# Designing a minibinder against an Oligella urethralis carrier domain

The target is a carrier domain-containing protein from Oligella urethralis, possibly just one domain of it. The binding site spans helices and adjoining loops, with hydrophobic side chains interspersed with charged ones.

Target sequence: MSTLTLEELTQYVQEIMAYENSLDPNENLIIYGLDSIRIMQIATYLKQKGITIEYLELAKAPILNEWWQLIKERI

Starting binder, 92 residues: SEEKEELFREFRRKARIFLRMMKEEADEEEAARAAGYFILNTVLHARLNEGVEFSEEDIEEMIQEAARMVVEIFGGDLSEEEIIRIIREEMQ

Predicted starting complex, target first:
Amino acid sequence: MSTLTLEELTQYVQEIMAYENSLDPNENLIIYGLDSIRIMQIATYLKQKGITIEYLELAKAPILNEWWQLIKERI
Amino acid sequence: SEEKEELFREFRRKARIFLRMMKEEADEEEAARAAGYFILNTVLHARLNEGVEFSEEDIEEMIQEAARMVVEIFGGDLSEEEIIRIIREEMQ
């Protein structure tokens, strides 16, 4: 199935950041230590899932719920 | 300071990695815009996670260094000055 869920996205972001606790889906992920290299990796992951979102779109608002809104429109 | 110098070294190292990754998927103008957000995120990360505030002069140095890296890595038609302008525009 090529469908991505918010839960799957959240788990991937937590893994790539090596963050063991729950992420606040409305918090700026930079506070948790996210950097631009990780944002690029997330963009690549989404492309591999068939979801095209560019680095700039993710970097403008590095917030899980913001990213999820973009993803939902492109599934 | 020693902390700020360490953060500058990390910025340079990460910026080169990032721009080489951008080269796989983007053109020179896109890379310049992405460098703008790279710098903004670096400044924000330092403030929130390290308690370090980069001055206007520090940020200008980051812009100039990133622009030189874009020219070096992409080798495109844009001048260093035009790339600086794009970076600044994105950071507004």
């Amino acid at each position: 199935m090529s469908t991505l869920t918010l839960e799957e996205l959240t788990q991937y972001v937590q893994e790539i950041m090596a963050y063991e606790n729950s992420l606040d889906p409305n918090e700026n992920l930079i506070i948790y230590g996210l950097d631009s290299i990780r944002i690029m990796q997330i963009a690549t992951y989404l492309k591999q899932k068939g979801i095209t979102i560019e680095y700039l779109e993710l970097a403008k608002a590095p917030i899980l719920n913001e990213w999820w809104q973009l993803i939902k429109e492109r599934i | 300071s020693e902390e700020k110098e360490e953060l500058f070294r990390e910025f340079r190292r990460k910026a080169r990695i990032f721009l080489r990754m951008m080269k796989e998927e983007a053109d020179e103008e896109e890379a310049a815009r992405a460098a703008g957000y790279f710098i903004l995120n670096t400044v924000l990360h330092a403030r929130l996670n390290e308690g370090v505030e980069f001055s206007e002069e520090d940020i200008e140095e980051m812009i100039q260094e990133a622009a030189r890296m874009v020219v070096e890595i992409f080798g495109g038609d844009l001048s260093e000055e035009e790339i600086i302008r794009i970076i600044r525009e994105e950071m507004q």

All structures and changes in binding described here come from computation, not from measurement.

At the start, the binder's first helix lies against target Ile37 and Met40, while its second runs from target Tyr55 and Leu56 to Ile30 and Ile31. Each variant is made from the best design so far, called the current lead, and compared with it.

## 1. Ala34Val

Is it true that Ala34Val changes binding very little?

No, predicted binding deteriorates sharply. Ala34, on the binder's second helix, rests against target Tyr55, and with valine no reliable bound arrangement emerges. There is probably too little room for a branched side chain. The starting design remains the lead.

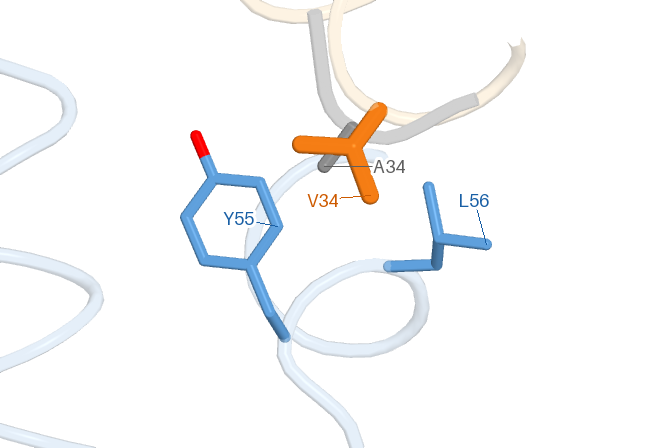
Ala34Val beside target Tyr55 and Leu56, with the old side chain gray, the new one orange and target residues blue. These views use one predicted model apiece and draw its polar contacts as dashes; the discussion ignores those that don't recur across predictions.

## 2. Asn41His

Does Asn41His help or harm binding?

It helps, according to the prediction. On the second helix, asparagine leans on target Ile30. Histidine keeps that contact, reaches target Ala59, and hydrogen-bonds to both the Ala59 backbone and target Ser36. Binder Met21 also gains contact with target Ile37. The ring seems to span this part of the site better, and it is carried forward.

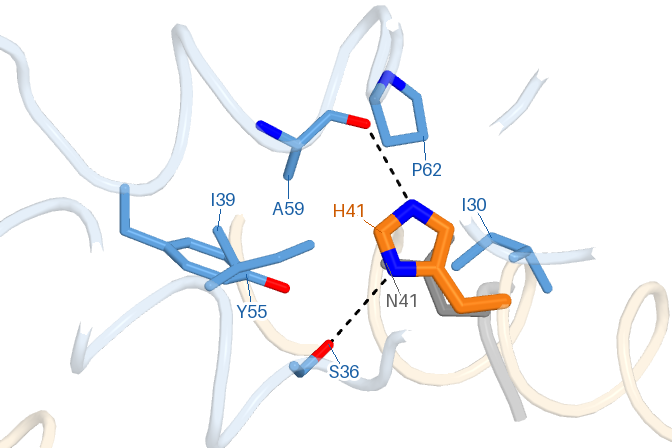
Asn41His among target Ile30, Ser36 and Ala59.

## 3. Phe18Asn and Arg33Phe

After Phe18Asn and Arg33Phe, does the binder attach better than before?

No, it is expected to attach far less well. In the current lead, first-helix Phe18 nestles against target Ser36, Met40 and Tyr55, and second-helix Arg33 against target Leu56. The variant cannot be placed with confidence. Losing the aromatic packing is a plausible cause, though neither replacement is tested alone. Both are dropped.

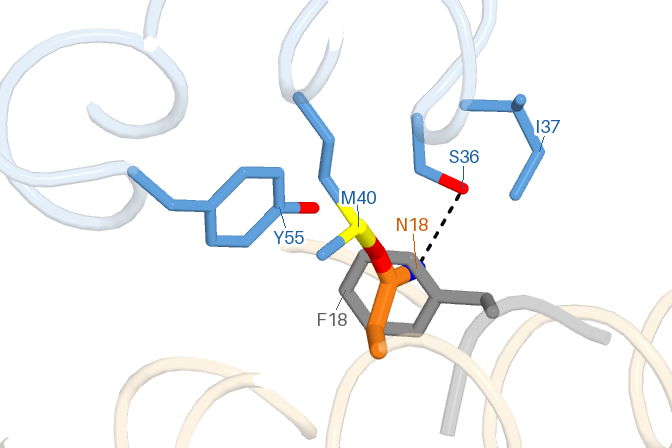
Phe18Asn facing target Ser36, Ile37, Met40 and Tyr55.

## 4. Leu44Ser, His45Leu and Asn49Phe

How does a variant with Leu44Ser, His45Leu and Asn49Phe compare with the current lead?

It probably outperforms the lead in modelled binding, and all three second-helix replacements are kept. Binder His45 only grazes target Ile30, whereas leucine settles against Ile30, Gly33 and Asp35. Binder Phe49 trades asparagine's hydrogen bond to the target Ile30 backbone for contact with target Ile31, Tyr32 and Gly33. Binder Ser44 largely gives up leucine's contact with target Ile30.

Elsewhere, binder Tyr37 and Leu48 gain target Tyr55 and Ile30 respectively, while binder Lys14 loses its salt bridge to target Asp35 and binder Met21 leaves target Ile37. The added hydrophobic coverage may outweigh these losses.

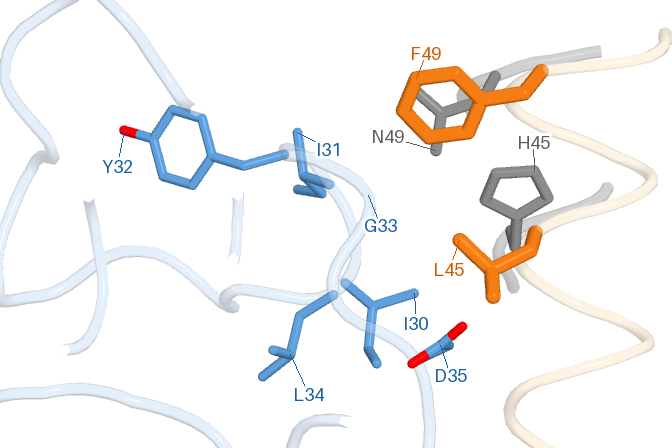
Asn49Phe and His45Leu along the target stretch from Ile30 to Asp35.

## 5. Leu48Ile and Phe49His

What happens to binding with Leu48Ile and Phe49His?

Predicted binding is roughly unchanged. Binder Leu48 covers target Ile30 and Ile31, but isoleucine merely brushes Ile31. Histidine gives up phenylalanine's packing against target Ile31 and Tyr32 and hydrogen-bonds to the Ile30 and Ile31 backbones, while binder Lys14 regains its salt bridge. Polar gains appear to offset lost packing, and the current lead stays.

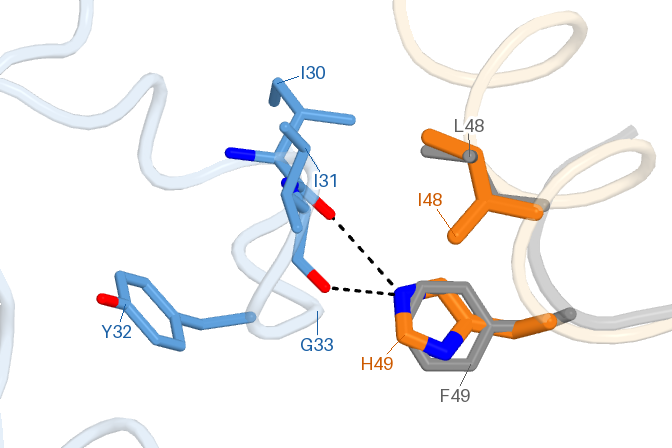
Phe49His and Leu48Ile near target Ile30, Ile31, Tyr32 and Gly33.

## 6. Met22Gln and Phe49Met

Do Met22Gln and Phe49Met disrupt association with the target?

Yes, computed association weakens. On the first helix, glutamine retains little of methionine's contact with target Met40. Binder Met49 only skims target Ile31 and Gly33, where phenylalanine lies snugly. Binder Lys14 again pairs with target Asp35, apparently without making up for two loosened contacts. Neither replacement is kept.

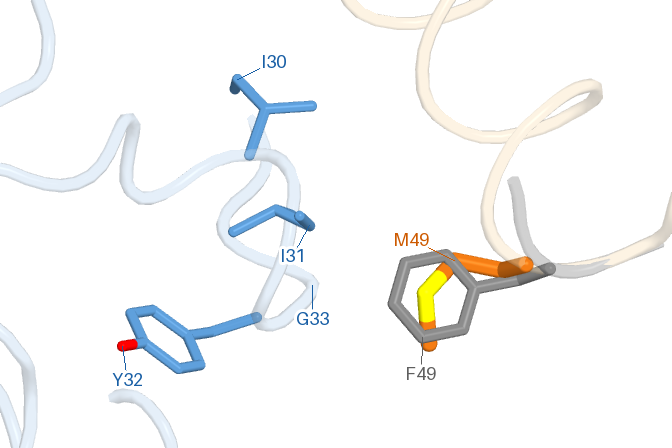
Phe49Met next to target Ile31, Tyr32 and Gly33.

## 7. Glu28Ile

True or false: Glu28Ile makes little difference to binding?

True, the prediction is about the same. Neither side chain at this second-helix position touches the target consistently, which probably explains why removing the charge matters so little. Glutamate stays.

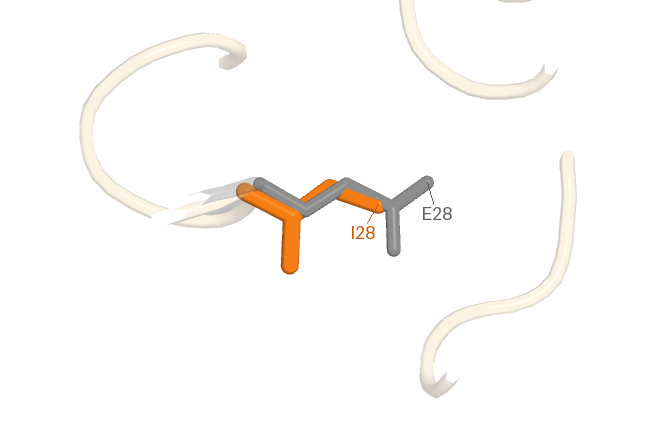
Glu28Ile, with no target residue close enough to show.

## 8. Phe18Tyr and Leu45Ile

Put plainly, do Phe18Tyr and Leu45Ile help or harm?

They harm predicted binding severely, leaving no dependable model of the complex. Tyrosine adds a hydroxyl where binder Phe18 meets target Ser36, Ile37, Met40 and Tyr55. Isoleucine shifts the branch point where binder Leu45 meets target Ile30, Gly33 and Asp35. Either could spoil a close fit, and both are discarded.

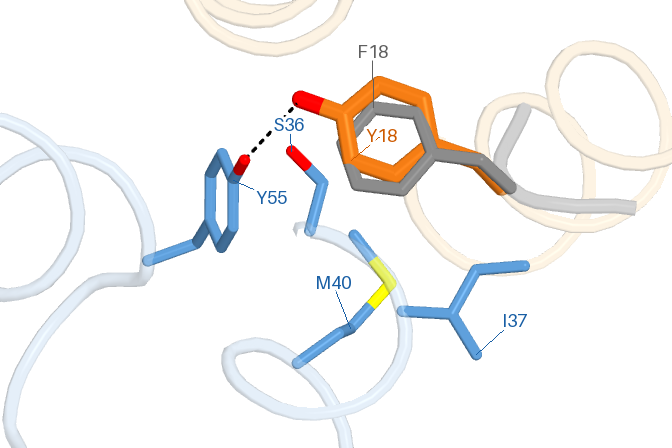
Phe18Tyr among target Ser36, Ile37, Met40 and Tyr55.

## 9. Glu25Arg and His41Asn

Would you expect better attachment after Glu25Arg and His41Asn?

Yes, modelled attachment improves, and both are carried forward. First-helix Glu25 forms a salt bridge with target Lys47. Arginine instead pairs with target Glu54, hydrogen-bonds to target Thr44 and lies along target Met40. The restored binder Asn41 leaves target Ile30 and Ala59, touching Asp35 and bonding to the Leu34 and Ser36 backbones.

Binder Lys14 recovers its salt bridge, while binder Leu48 and Phe49 lose target Ile31 and Tyr32 respectively. Since histidine beats asparagine in variant 2, arginine may drive the gain, but its effect is not isolated.

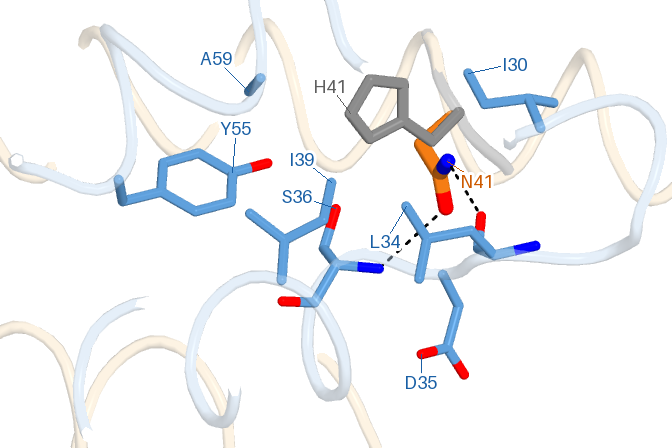
His41Asn near target Leu34, Asp35, Ser36 and Ala59.

## 10. Tyr37Met, Asn41Phe and Thr42Ala

How would you rate Tyr37Met, Asn41Phe and Thr42Ala against the current lead?

Together they probably surpass it in predicted binding, and all are kept. Binder Phe41 exchanges backbone hydrogen bonds for packing against target Ile30, Asp35, Ile39, Ala59 and Pro62. Methionine preserves tyrosine's contacts with target Tyr55, Leu56, Ala59 and Lys60, and binder position 42 has no lasting contact either way. Filling a mostly nonpolar hollow may explain the gain, even though binder Arg25 now sits near the like charge of target Lys47.

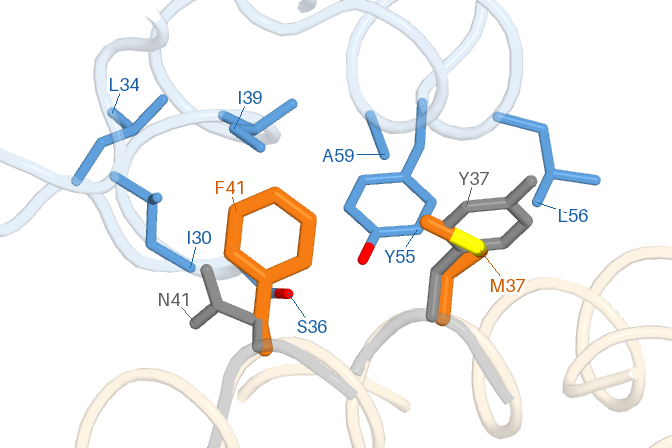
Asn41Phe and Tyr37Met with target Ile30, Ile39, Tyr55, Leu56 and Ala59.

## 11. Glu90Tyr

What becomes of binding with Glu90Tyr?

It is predicted to become much weaker. Glu90, on the binder's fourth helix, forms a salt bridge with target Lys60, and the tyrosine variant finds no convincing placement. That lost pairing alone does not readily explain so large a drop. Glutamate is retained.

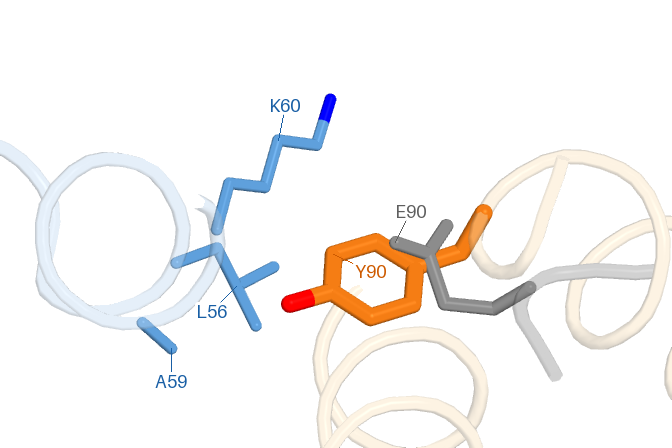
Glu90Tyr near target Leu56, Ala59 and Lys60.

## 12. Leu45Met

Does Leu45Met disturb the binder's association with the target?

Yes, modelled association suffers. Methionine still reaches target Ile30 and Gly33 but loses Asp35. Leucine's compact, forked shape seems to suit this loop better than a flexible, unbranched chain, and leucine stays.

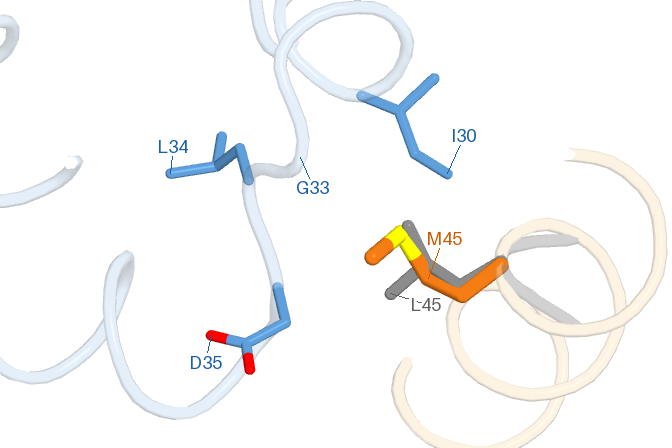
Leu45Met beside target Ile30, Gly33, Leu34 and Asp35.

## 13. Lys14Phe, Met21His and Phe41Leu

Is it true that Lys14Phe, Met21His and Phe41Leu leave binding much as it is?

No, computed binding falls steeply, and no trustworthy complex emerges. On the current lead's first helix, Lys14 touches target Ile37 and Met21 touches target Met40. Histidine may be too polar for the latter contact, and leucine may underfill the hollow that binder Phe41 occupies. The causes cannot be separated, and all three are dropped.

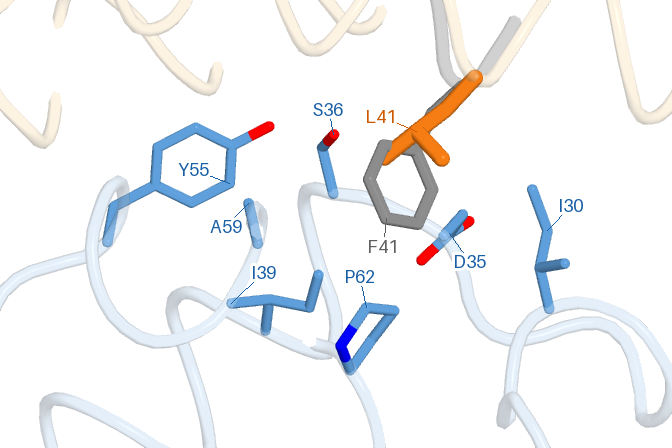
Phe41Leu, laid onto the earlier design's pose, among target Ile30, Ile39, Ala59 and Pro62.

## 14. Met37Lys and Ser44Tyr

Are Met37Lys and Ser44Tyr a help or a hindrance?

They hinder predicted binding. Of methionine's partners, lysine keeps only target Tyr55, and binder Glu90 loses its salt bridge to target Lys60. Tyrosine adds contact with target Ile30. A positive charge may be unwelcome beside target Leu56 and Lys60. The current lead stands.

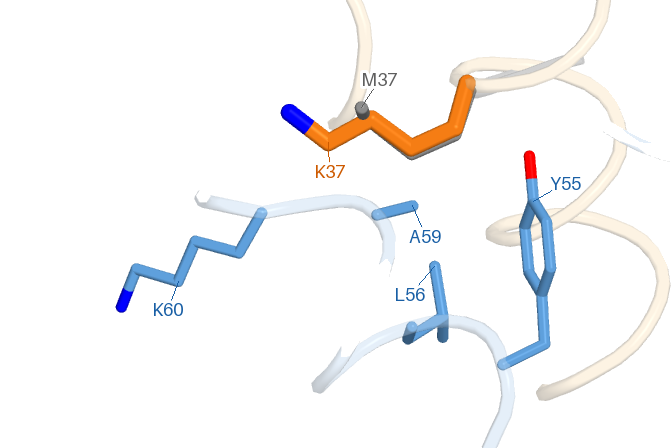
Met37Lys facing target Tyr55, Leu56, Ala59 and Lys60.

## 15. Ala34Gly and Glu56Pro

Does the binder hold on better after Ala34Gly and Glu56Pro?

No, it is expected to hold about as before. Glycine only grazes target Tyr55 and Leu56, and binder position 56, on the third helix, makes no steady contact in either form. Alanine's contact with target Tyr55 thus seems dispensable. Neither replacement is adopted.

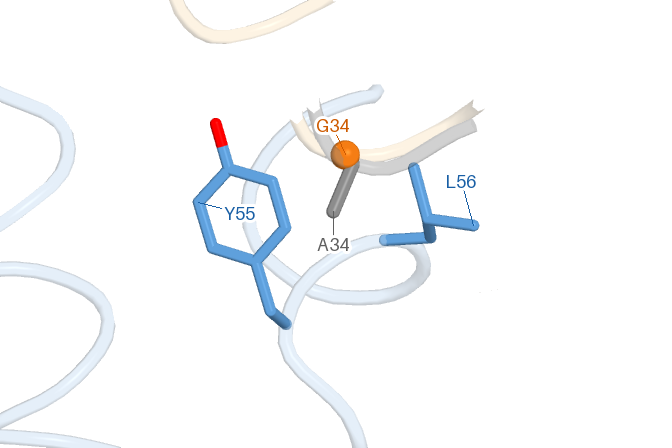
Ala34Gly beside target Tyr55 and Leu56.

## 16. Arg25Lys, Glu30Met and Met37Arg

How does the binder fare with Arg25Lys, Glu30Met and Met37Arg?

It probably falls far short of the current lead in modelled binding. Binder Lys25 keeps target Met40 but loses Ala43 and the Glu54 salt bridge. Binder Arg37 loses target Leu56, which second-helix Met30 now engages more fully than glutamate does. The bridge from binder Glu90 to target Lys60 also disappears, as in variant 14. Lost charge pairing is a likely contributor, and the variant is set aside.

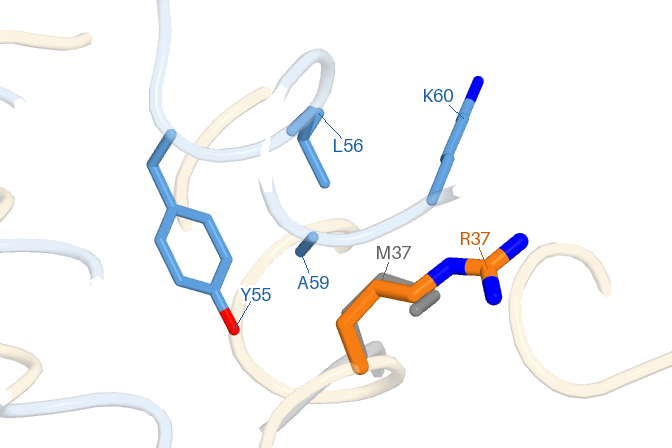
Met37Arg near target Tyr55, Leu56, Ala59 and Lys60.

## 17. Ala34Gly and Phe49His

What happens when Ala34Gly and Phe49His are combined?

Predicted binding hardly moves. Glycine again loosens contact with target Tyr55, and histidine swaps packing against target Ile31 for hydrogen bonds to the Ile30 and Ile31 backbones. Binder Leu45 gains target Leu34 as binder Leu48 loses target Ile30. These trades appear to balance, and the current lead stays.

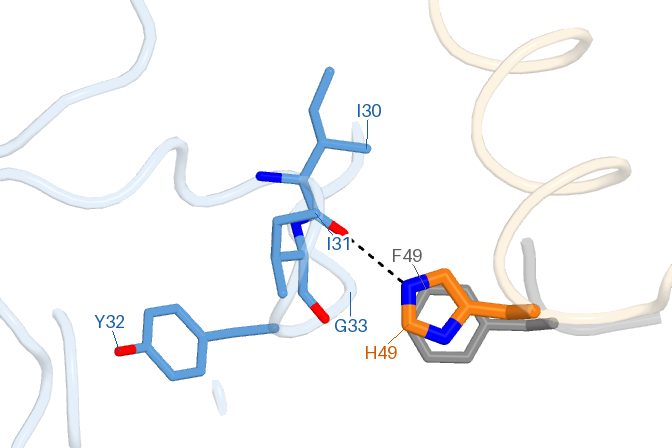
Phe49His alongside target Ile30, Ile31, Tyr32 and Gly33.

## 18. Lys14Ala, Phe41Tyr and Glu90Asp

Do Lys14Ala, Phe41Tyr and Glu90Asp disrupt association?

No, computed association is essentially unaffected. Alanine scarcely reaches target Ile37. Tyrosine keeps most of phenylalanine's contacts, losing target Pro62 but hydrogen-bonding to the target Ala59 backbone. The shorter aspartate no longer pairs with target Lys60, which suggests that this bridge is dispensable or compensated for here. None is carried forward.

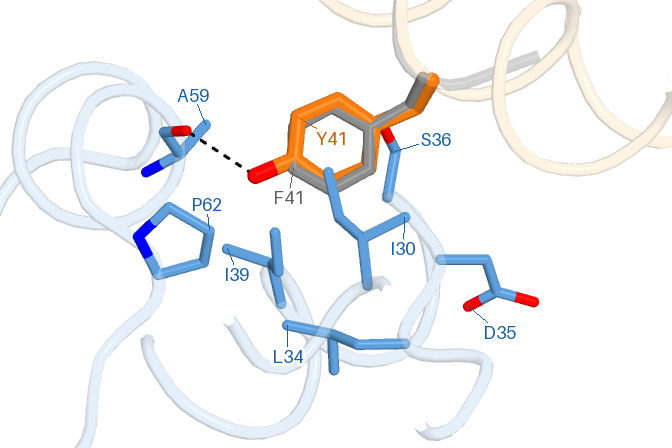
Phe41Tyr among target Ile30, Asp35, Ile39, Ala59 and Pro62.

## What the predictions favor

The best design is variant 10, predicted to bind far better than the start. It carries Glu25Arg, Tyr37Met, Asn41Phe, Thr42Ala, Leu44Ser, His45Leu and Asn49Phe.

Final sequence: SEEKEELFREFRRKARIFLRMMKERADEEEAARAAGMFILFAVSLARLFEGVEFSEEDIEEMIQEAARMVVEIFGGDLSEEEIIRIIREEMQ

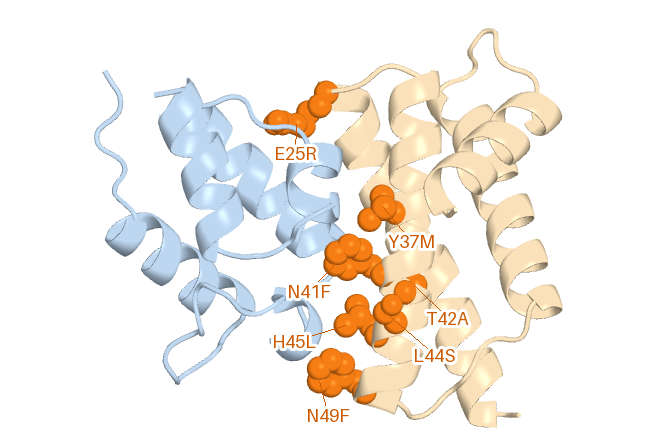
The final complex, with the target pale blue, the binder pale orange and side chains that differ from the start as orange spheres.

The predictions favor a largely hydrophobic face built from two binder helices, though many preferences are inferred from grouped replacements. On the first helix, Ile17, Phe18, Met21 and Met22 cover the patch around target Ile37 and Met40, and binder Arg25 reaches target Glu54.

On the second helix, they favor alanine or glycine at position 34, an uncharged side chain at 37, an aromatic ring at 41 between target Ile30 and Ala59, and leucine at 45. Position 49 accepts either phenylalanine for packing or histidine for backbone hydrogen bonds.

In the binder, they argue against added bulk at 34, positive charge at 37, methionine at 45 and tyrosine at 90, and, less certainly, against more polar side chains at 18, 21 and 22.